Reshaping an antibody against a small phage protein

The target is a small protein from a bacteriophage, and the binder is an antibody Fv, a pair of heavy and light variable domains.

Target sequence: MALTKINVEIFVEMYDCECCGAYDTVSVTDDKGNDWYYDGHFGGTNCPFPIKTYSIRETKKNARKWYRENGFDAKISVSDKRM

Starting design: VH: EVKLVESGGGLVQPGGSRKLSCAASGFTVGNYLMAWVRQAPGKGPEWVAFIPANSDQKYYADTVTGRFTISRENAKNTLYLEMSSLRSEDTAMYYCARLSTPRRGEKRSSYWGQGTSVTVSS VL: DVVMTQTPLSLPVSLGDQASISCRSSQSLLYKYGYILLHWYLQKPGQSPKLLIYKLSKRASGVPDRFSGSGSGTDFTLKISRVEAEDLGVYFCSQSLKMMATFGGGTKLEIK

Computed backbone of the complex, before any changes:
């Protein structure tokens, strides 16, 4: 069974919360209009797959697994701007 | 267009209660870190309480812990601050804020409402 | 608690002047990756405070380049190269290294 191709962008950034300190965050967007967010300090997320801010490799693996289970072959681009 | 409108302030006696509301439009409240911040006359702002994005966790300043409760109602796109056991030092303008959320290195912007005034006086 | 101290309390200027506002923190604001978690807000008369500068020197959206922030350790400076009427108001520095974040007491930029 052929999977539908989808472009996925993962953006990792240090967020300096105006009231609550600095922490790593992740945004995930794709061609279907999904727009998910992971908060690396408080753990809040609407992303359906696990995010590991300390391992981009694991995060990509989790993303590919979730997309495959949902019928997609994900082409993942990562931008890590924490430095 | 992002818009935050606070209401529910007014004059209240010491020991009294108030519930502030913040009606949000132009974005989904549950997807952002939302906060209450207050400013007493002639003083700098003070962060009072916040709820992180996509979370039910609640955080409070030591000055209000046990007396104030922050909540959000996603169905109404509204943030609340329930205040009890009010003291004269709680007198301030109360602002609702959506804090900056970084996206792909974009320059930061944050949104504070126009505020609602709470005066605690006997 | 991190205490933020601003000087001067009031800064009278003429339009077109350079202005310089100081802020000191009771402890270092250095965070990992080399970031310094010091921010500046401007509160214009009758308005809520608005973010002006974040992470020491980065301008918030819509902030003109006549505003610049600098500093190190515990000593920080906001400079305005040519003061315009729209720059008048109260400036607050803020730290976000320790939760809850704290503000300085403010510096009022006003006309002589």
């Amino acid at each position: 069974m052929a999977l539908t191709k989808i472009n996925v962008e993962i953006f990792v950034e240090m967020y300096d919360c105006e009231c609550c300190g600095a922490y790593d965050t992740v945004s995930v967007t794709d061609d279907k209009g999904n727009d998910w967010y992971y908060d690396g300090h408080f753990g809040g997320t609407n992303c359906p797959f696990p995010i590991k801010t300390y391992s981009i490799r694991e995060t990509k693996k989790n993303a590919r697994k979730w997309y495959r289970e949902n019928g997609f072959d994900a082409k993942i681009s990562v931008s890590d701007k924490r430095m | 267009e992002v818009k935050l409108v606070e209401s529910g302030g007014g004059l209240v006696q010491p020991g009294g209660s108030r519930k502030l509301s913040c009606a949000a439009s132009g974005f989904t409240v549950g997807n952002y870190l939302m906060a209450w911040v207050r400013q007493a006359p002639g003083k700098g702002p003070e962060w009072v309480a916040f709820i992180p994005a996509n979370s039910d966790q609640k955080y409070y300043a030591d000055t209000v812990t046990g007396r104030f409760t922050i909540s959000r109602e996603n169905a109404k796109n509204t943030l609340y601050l329930e205040m009890s056991s009010l003291r004269s030092e709680d007198t301030a303008m109360y602002y609702c804020a959506r804090l900056s959320t970084p996206r792909r290195g974009e320059k930061r912007s944050s949104y504070w409402g126009q505020g609602t005034s709470v005066t605690v006086s006997s | 608690d991190v205490v933020m101290t601003q000087t001067p309390l009031s800064l009278p200027v003429s339009l077109g002047d350079q202005a310089s506002i100081s802020c000191r923190s009771s402890q270092s604001l250095l965070y990992k990756y080399g970031y310094i978690l010091l921010h500046w807000y401007l509160q214009k008369p009758g308005q809520s405070p608005k973010l002006l500068i974040y992470k020491l020197s980065k301008r918030a959206s819509g902030v003109p380049d006549r505003f610049s922030g600098s500093g190190s350790g515990t000593d920080f400076t906001l400079k305005i190269s040519r003061v315009e009427a729209e720059d008048l108001g109260v400036y607050f520095c803020s730290q976000s290294l320790k939760m809850m974040a704290t503000f300085g007491g403010g510096t009022k930029l006003e006309i002589k």

The site centers on two target strands and the short loop of E18 and C19 that joins them. Acidic residues such as E13, D16 and D24 mix with cysteines and aromatics, and Y37 and a loop running through F42 to N46 lie alongside.

Antibody positions carry H: or L: for the heavy or light chain and are numbered sequentially along each chain. Residues without a prefix belong to the target. Each round alters the template, the best design so far. All structures and shifts in binding described here are computed predictions, with no measurement to confirm them.

Round 1. Two changes go into CDR-H3, R to K at position H:108 and S to K at position H:110. Predicted binding is unchanged. H:R108 lies against Y15, hydrogen bonds to the M14 backbone and forms a salt bridge with D16, whereas the lysine pairs with E13. At H:110, a hydrogen bond to E18 becomes a salt bridge. Positive charge suits this acidic stretch, but the trades seem to cancel, and the template stays.

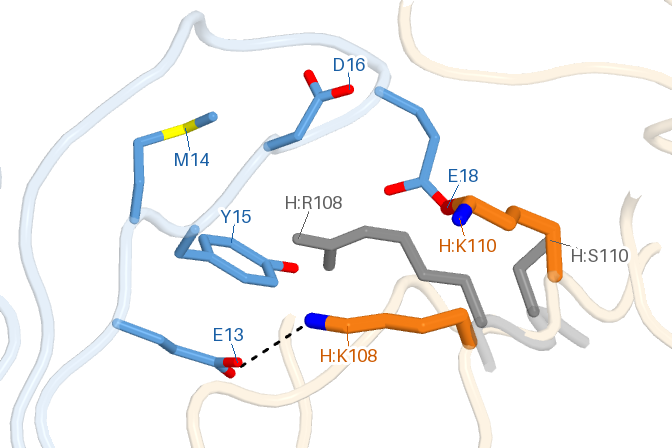
R to K at H:108 and S to K at H:110 near target E13, D16 and E18, with old side chains in gray, new ones in orange and target residues in blue. These views use one predicted model apiece and draw its polar contacts as dashes; some don't hold up in repeat predictions, and the text doesn't count them.

Round 2. R to K at position H:104 comes with A to F at position L:101, in CDR-L3. The design ranks far worse and is dropped. In the template, H:R104 pairs with E9 and rests on F11, while L:A101 sits against C19 and shares a backbone hydrogen bond with it. The variant cannot be placed reliably, so its contacts are unknown. A ring crowding C19 is a plausible cause, though the changes are not separated.

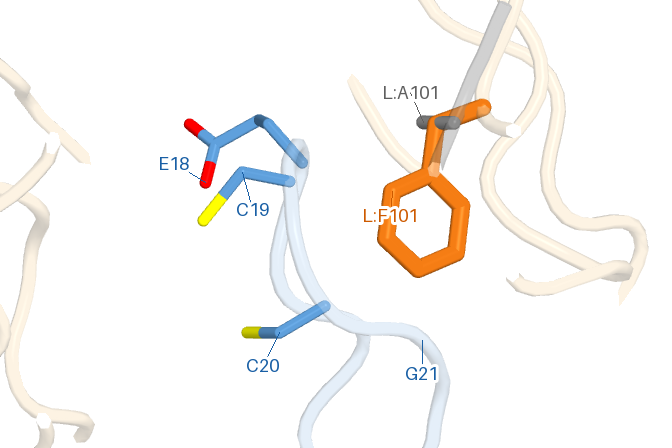
A to F at L:101, with target E18, C19, C20 and G21.

Round 3. R to I at position H:104 is combined with L to V at position L:97, in CDR-L3. Predicted affinity is higher. The isoleucine gives up the arginine's contacts with E9 and F11 and finds no lasting replacement, while either residue at L:97 only grazes the target around G21. Elsewhere H:P102 meets T25 and L:S96 bonds to D16, but other bonds to E18 disappear. The contacts offer no clear reason for the gain. Both changes enter the template.

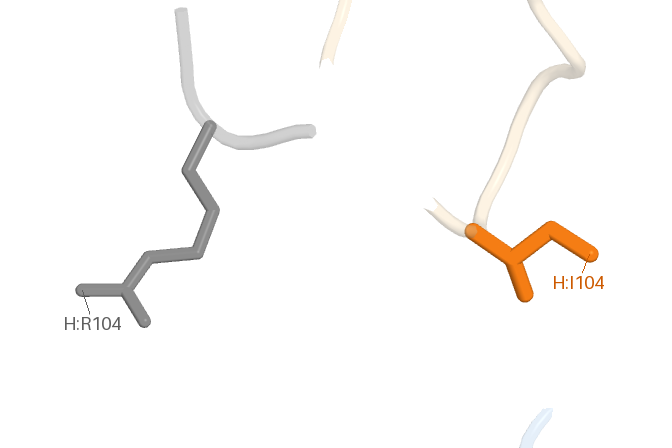
R to I at H:104, with the old binder laid onto the new pose and no target residue near enough to draw.

Round 4. The change is M to F at position L:99, in CDR-L3, and the design ranks about the same. Methionine and phenylalanine both rest on C20, which suggests that either hydrophobic shape serves here. H:L33 gains contact with C17 and C20, while L:S96 loses its bond to D16. The template keeps methionine.

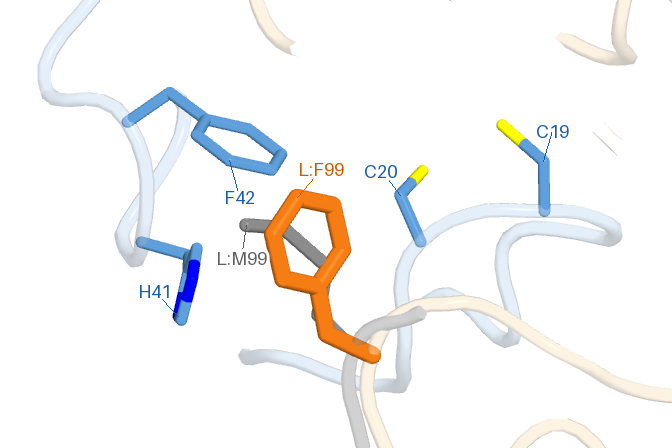
M to F at L:99, with target C19, C20, H41 and F42.

Round 5. V to L at position L:97 restores the starting residue. Predicted binding holds level. Both side chains merely brush G21 and A22. Since undoing this change costs nothing apparent, the gain in round 3 probably comes from isoleucine at H:104. Valine remains in the template.

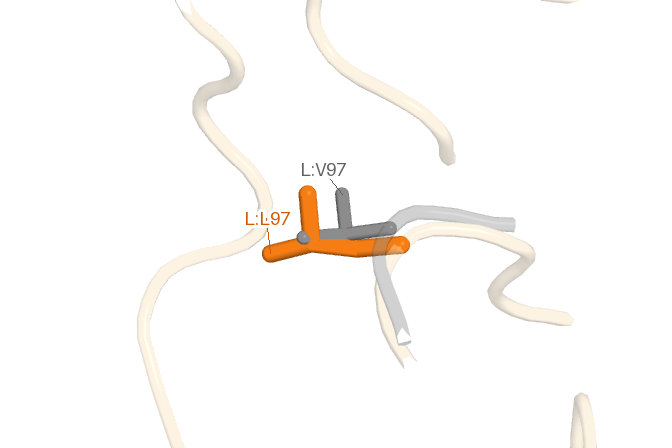
V to L at L:97, with no target residue near enough to draw.

Round 6. In CDR-H2, the change is N to F at position H:54. By the model, this design is more likely to bind. The template's asparagine only skims Y37, whereas phenylalanine lies against Y37, G44, T45 and N46, and its backbone hydrogen bonds with that of T45. A broad, flat ring probably covers the tyrosine and the neighboring loop better than a small amide can. H:L33 also settles onto C17 and C20. The change is carried forward.

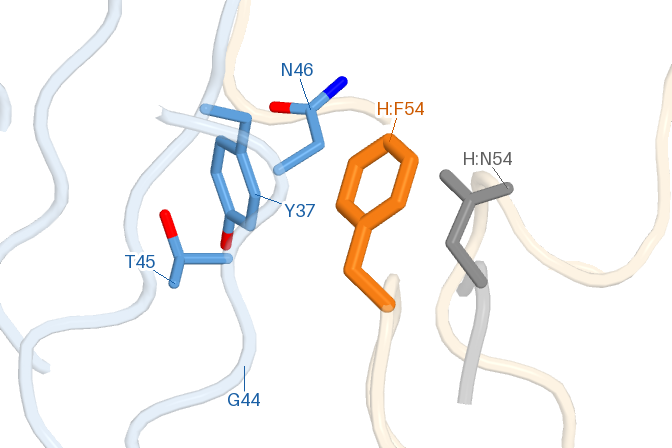
N to F at H:54, with target Y37, G44, T45 and N46.

Round 7. R to T at position H:103, in CDR-H3, leaves predicted affinity about where it is. The arginine's salt bridge with D35 goes, and threonine makes only glancing contact with F11 and E13. That bridge appears dispensable, as charge pairs often are when water competes for both partners. The template keeps arginine.

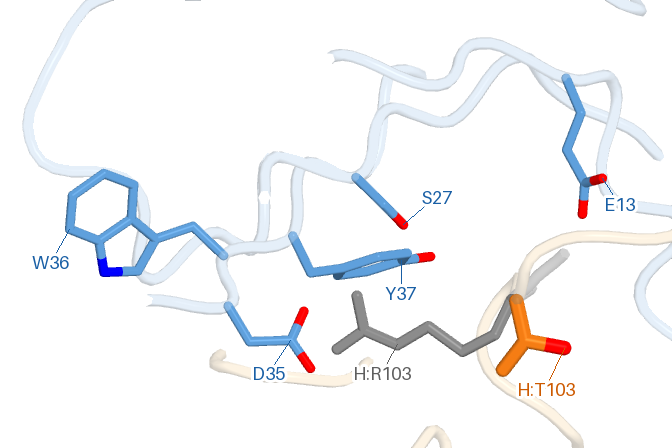
R to T at H:103, with target E13, S27, D35 and Y37.

Round 8. Y to D at position H:59, in CDR-H2, joins S to Y at position H:109, in CDR-H3. Predicted binding is reduced, so neither is kept. H:Y59 leans on F42, but aspartate has no stable partner on the target. Serine and tyrosine at H:109 both stay at the fringe of E18. Trading an aromatic contact for a negative charge near an acidic site is the likelier cost, although neither change is tried alone.

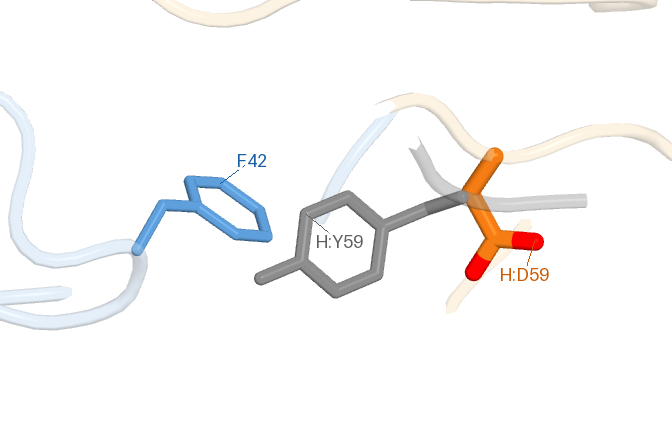
Y to D at H:59, with target F42.

Round 9. With A to G at position L:101, the design ranks better. Glycine gives up alanine's packing against C19 but keeps the backbone hydrogen bond. Around it, L:H39 meets D16, L:Y41 bonds to E18 and L:Y35 bonds to the K81 backbone, while some other contacts fade, including L:M99 with F42. Removing the methyl group may let the light chain seat more comfortably around the target's loop. Glycine joins the template.

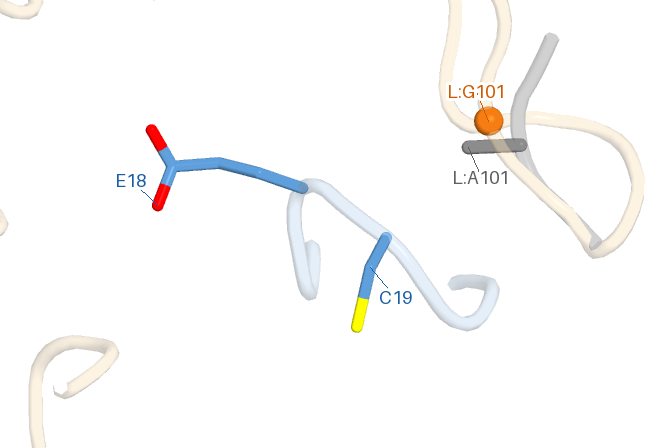
A to G at L:101, with target E18 and C19.

Round 10. L to P at position H:33, in CDR-H1, gives a lower predicted affinity. Leucine covers C17 and C20, whereas proline leaves them and comes only faintly against Y15 and Y37. H:L99 also loses C19, and H:R108 its salt bridge with E18. Proline is probably too short to cover the cysteines, and its rigid backbone may disturb its neighbors. Leucine stays.

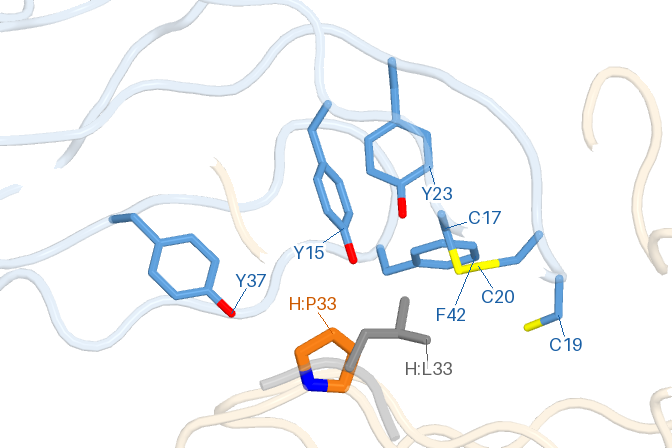
L to P at H:33, with target Y15, C17, C20 and Y37.

Round 11. G to R at position H:105, in CDR-H3, accompanies M to F at position L:99. The model finds this design less likely to bind. Arginine reaches F11 where glycine has no firm contact, and L:99 rests on C20 either way. However, H:T101 leaves Y37 and L:K55 loses its bond to the M14 backbone. The L:99 change is neutral on the earlier template of round 4, so suspicion falls on H:105, where the loop may need glycine's flexibility. Both changes are discarded.

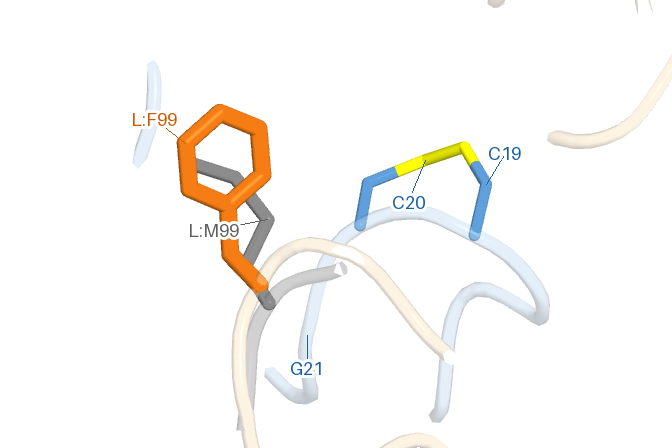
M to F at L:99, with target C19, C20 and G21.

Round 12. The changes are E to R at position H:106, in CDR-H3, and A to F at position L:60, in CDR-L2. The result ranks worse. Neither position holds onto the target before or after. Elsewhere H:R108 loses its salt bridge with E18, and L:K55 swaps its bond to M14 for a bridge with D16. These shifts do not clearly account for the drop. The template is retained.

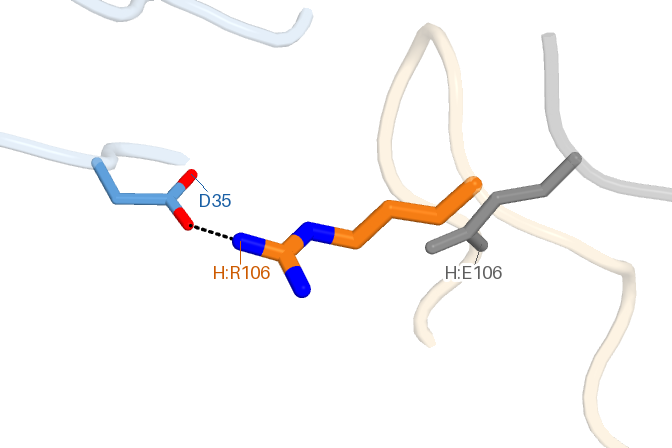
E to R at H:106, with target D35.

Round 13. After S to T at position L:96, in CDR-L3, predicted binding is essentially unchanged. Both small hydroxyl side chains sit against E18, so there seems to be room for the extra methyl group but no reward for it. H:R108 switches a salt bridge from E18 to E13. Serine stays.

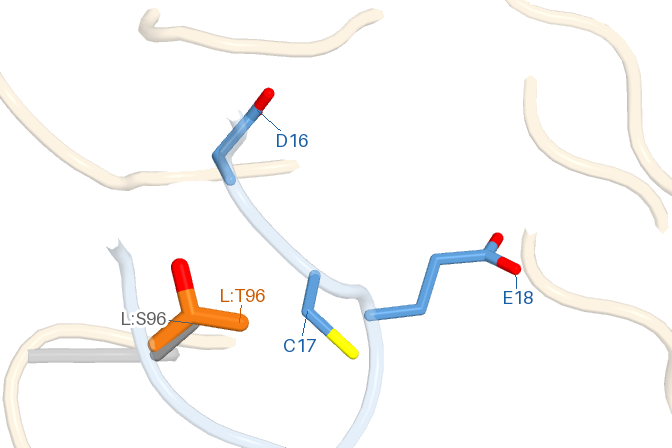
S to T at L:96, with target D16, C17 and E18.

Round 14. P to F at position H:52, in CDR-H2, is paired with Y to D at position L:31, in CDR-L1. Predicted affinity is much lower. Phenylalanine keeps proline's contact with F42 and adds H41, but H:F50 loses F42 and H:W47 its bond to the E18 backbone. L:Y31 covers M14 and A22 and bonds to the A22 backbone, while aspartate scarcely reaches A22. Crowding at F42 and the missing tyrosine could each contribute, and both changes are dropped.

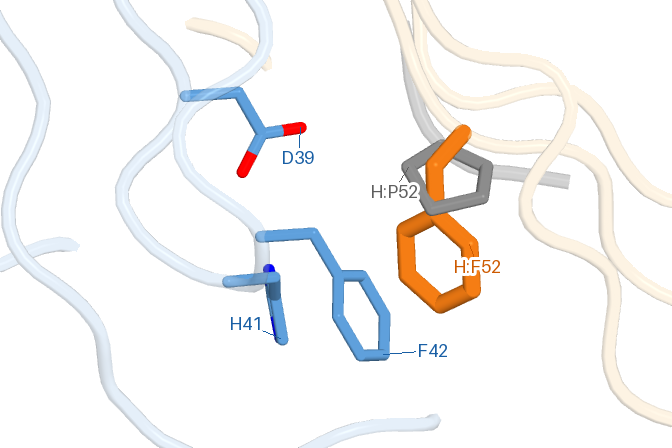
P to F at H:52, with target D39, H41 and F42.

Round 15. F to L at position H:50, in CDR-H2, comes with R to Y at position H:108. This design is far less likely to bind, by the model. H:F50 spans C19, C20 and F42, and H:R108 lies on Y15 while forming salt bridges with D16 and E18. Neither replacement keeps hold of the target, and the antibody shifts position. Losing a hydrophobic anchor and a charged one together probably explains the fall, though their shares are unknown. The template stands.

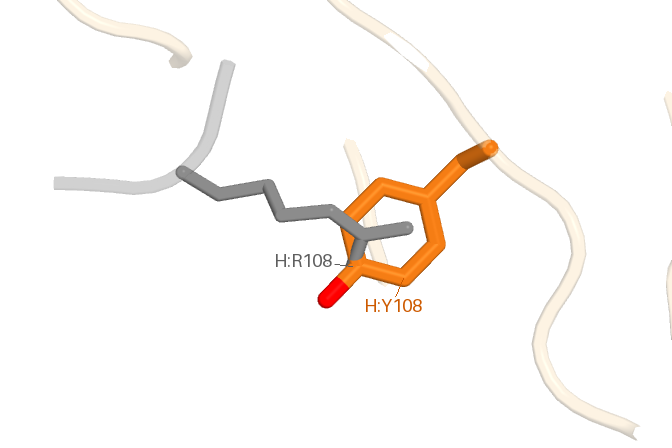
R to Y at H:108, with the old binder laid onto the new pose and no target residue near enough to draw.

Round 16. Y to K at position L:31 and G to L at position L:101 together reduce predicted binding. Lysine loses the tyrosine's hold on M14 and A22. Leucine keeps the backbone bond with C19 and adds packing on E18 and C19, but L:S96 and H:R108 lose contacts with E18. The result fits a preference for a ring at L:31 and for little bulk at L:101, without isolating either. Neither change is kept.

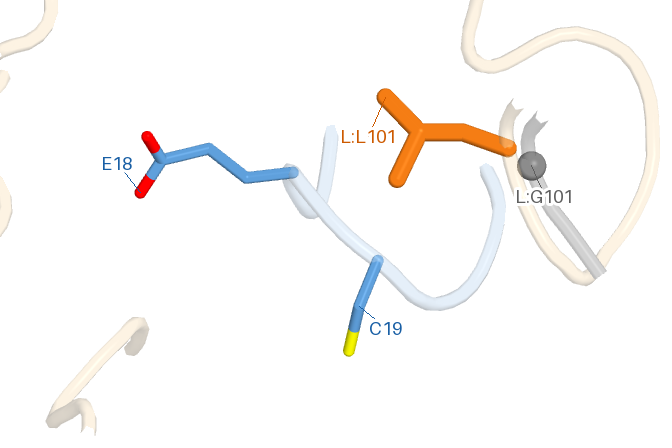
G to L at L:101, with target E18 and C19.

The best design is the template from round 9, which ranks far better than the start and has a confidently predicted interface. It carries R to I at position H:104, N to F at position H:54, L to V at position L:97 and A to G at position L:101. In this final model, H:I104 rests on F11.

Final design: VH: EVKLVESGGGLVQPGGSRKLSCAASGFTVGNYLMAWVRQAPGKGPEWVAFIPAFSDQKYYADTVTGRFTISRENAKNTLYLEMSSLRSEDTAMYYCARLSTPRIGEKRSSYWGQGTSVTVSS VL: DVVMTQTPLSLPVSLGDQASISCRSSQSLLYKYGYILLHWYLQKPGQSPKLLIYKLSKRASGVPDRFSGSGSGTDFTLKISRVEAEDLGVYFCSQSVKMMGTFGGGTKLEIK

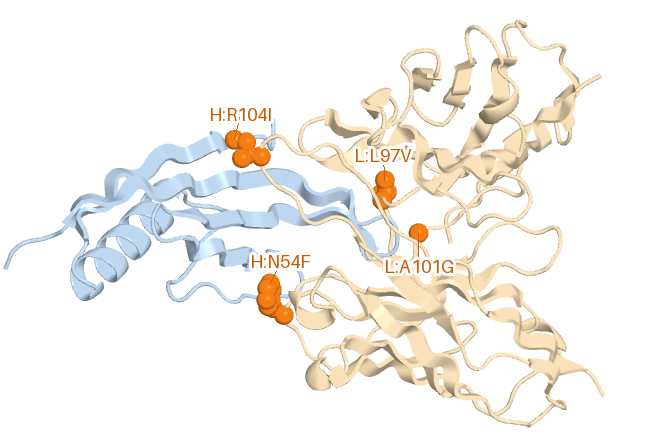
The whole final complex, with the target in pale blue, the binder in pale orange and side chains that differ from the start as orange spheres.

What does this target want from a binder? The predictions favor a hydrophobic cover over C17, C19, C20 and F42, supplied by H:L33, H:W47, H:F50, H:Y59, H:L99 and L:M99, with phenylalanine also acceptable at L:99. They favor an aromatic ring at H:54 against Y37 and the G44 to N46 loop, glycine at L:101 beside C19, and isoleucine over arginine at H:104. A positive residue at H:108 suits the acidic stretch from E13 to E18, and tyrosine at L:31 suits M14 and A22, although these positions are only changed alongside others. The salt bridge from H:103 looks optional, and L:96 and L:97 tolerate conservative swaps.

The predictions argue against proline at H:33 and, on evidence from paired changes, against bulk at L:101 or H:52, arginine at H:105, a smaller side chain at H:50, and charged residues in place of the tyrosines at L:31 and H:59.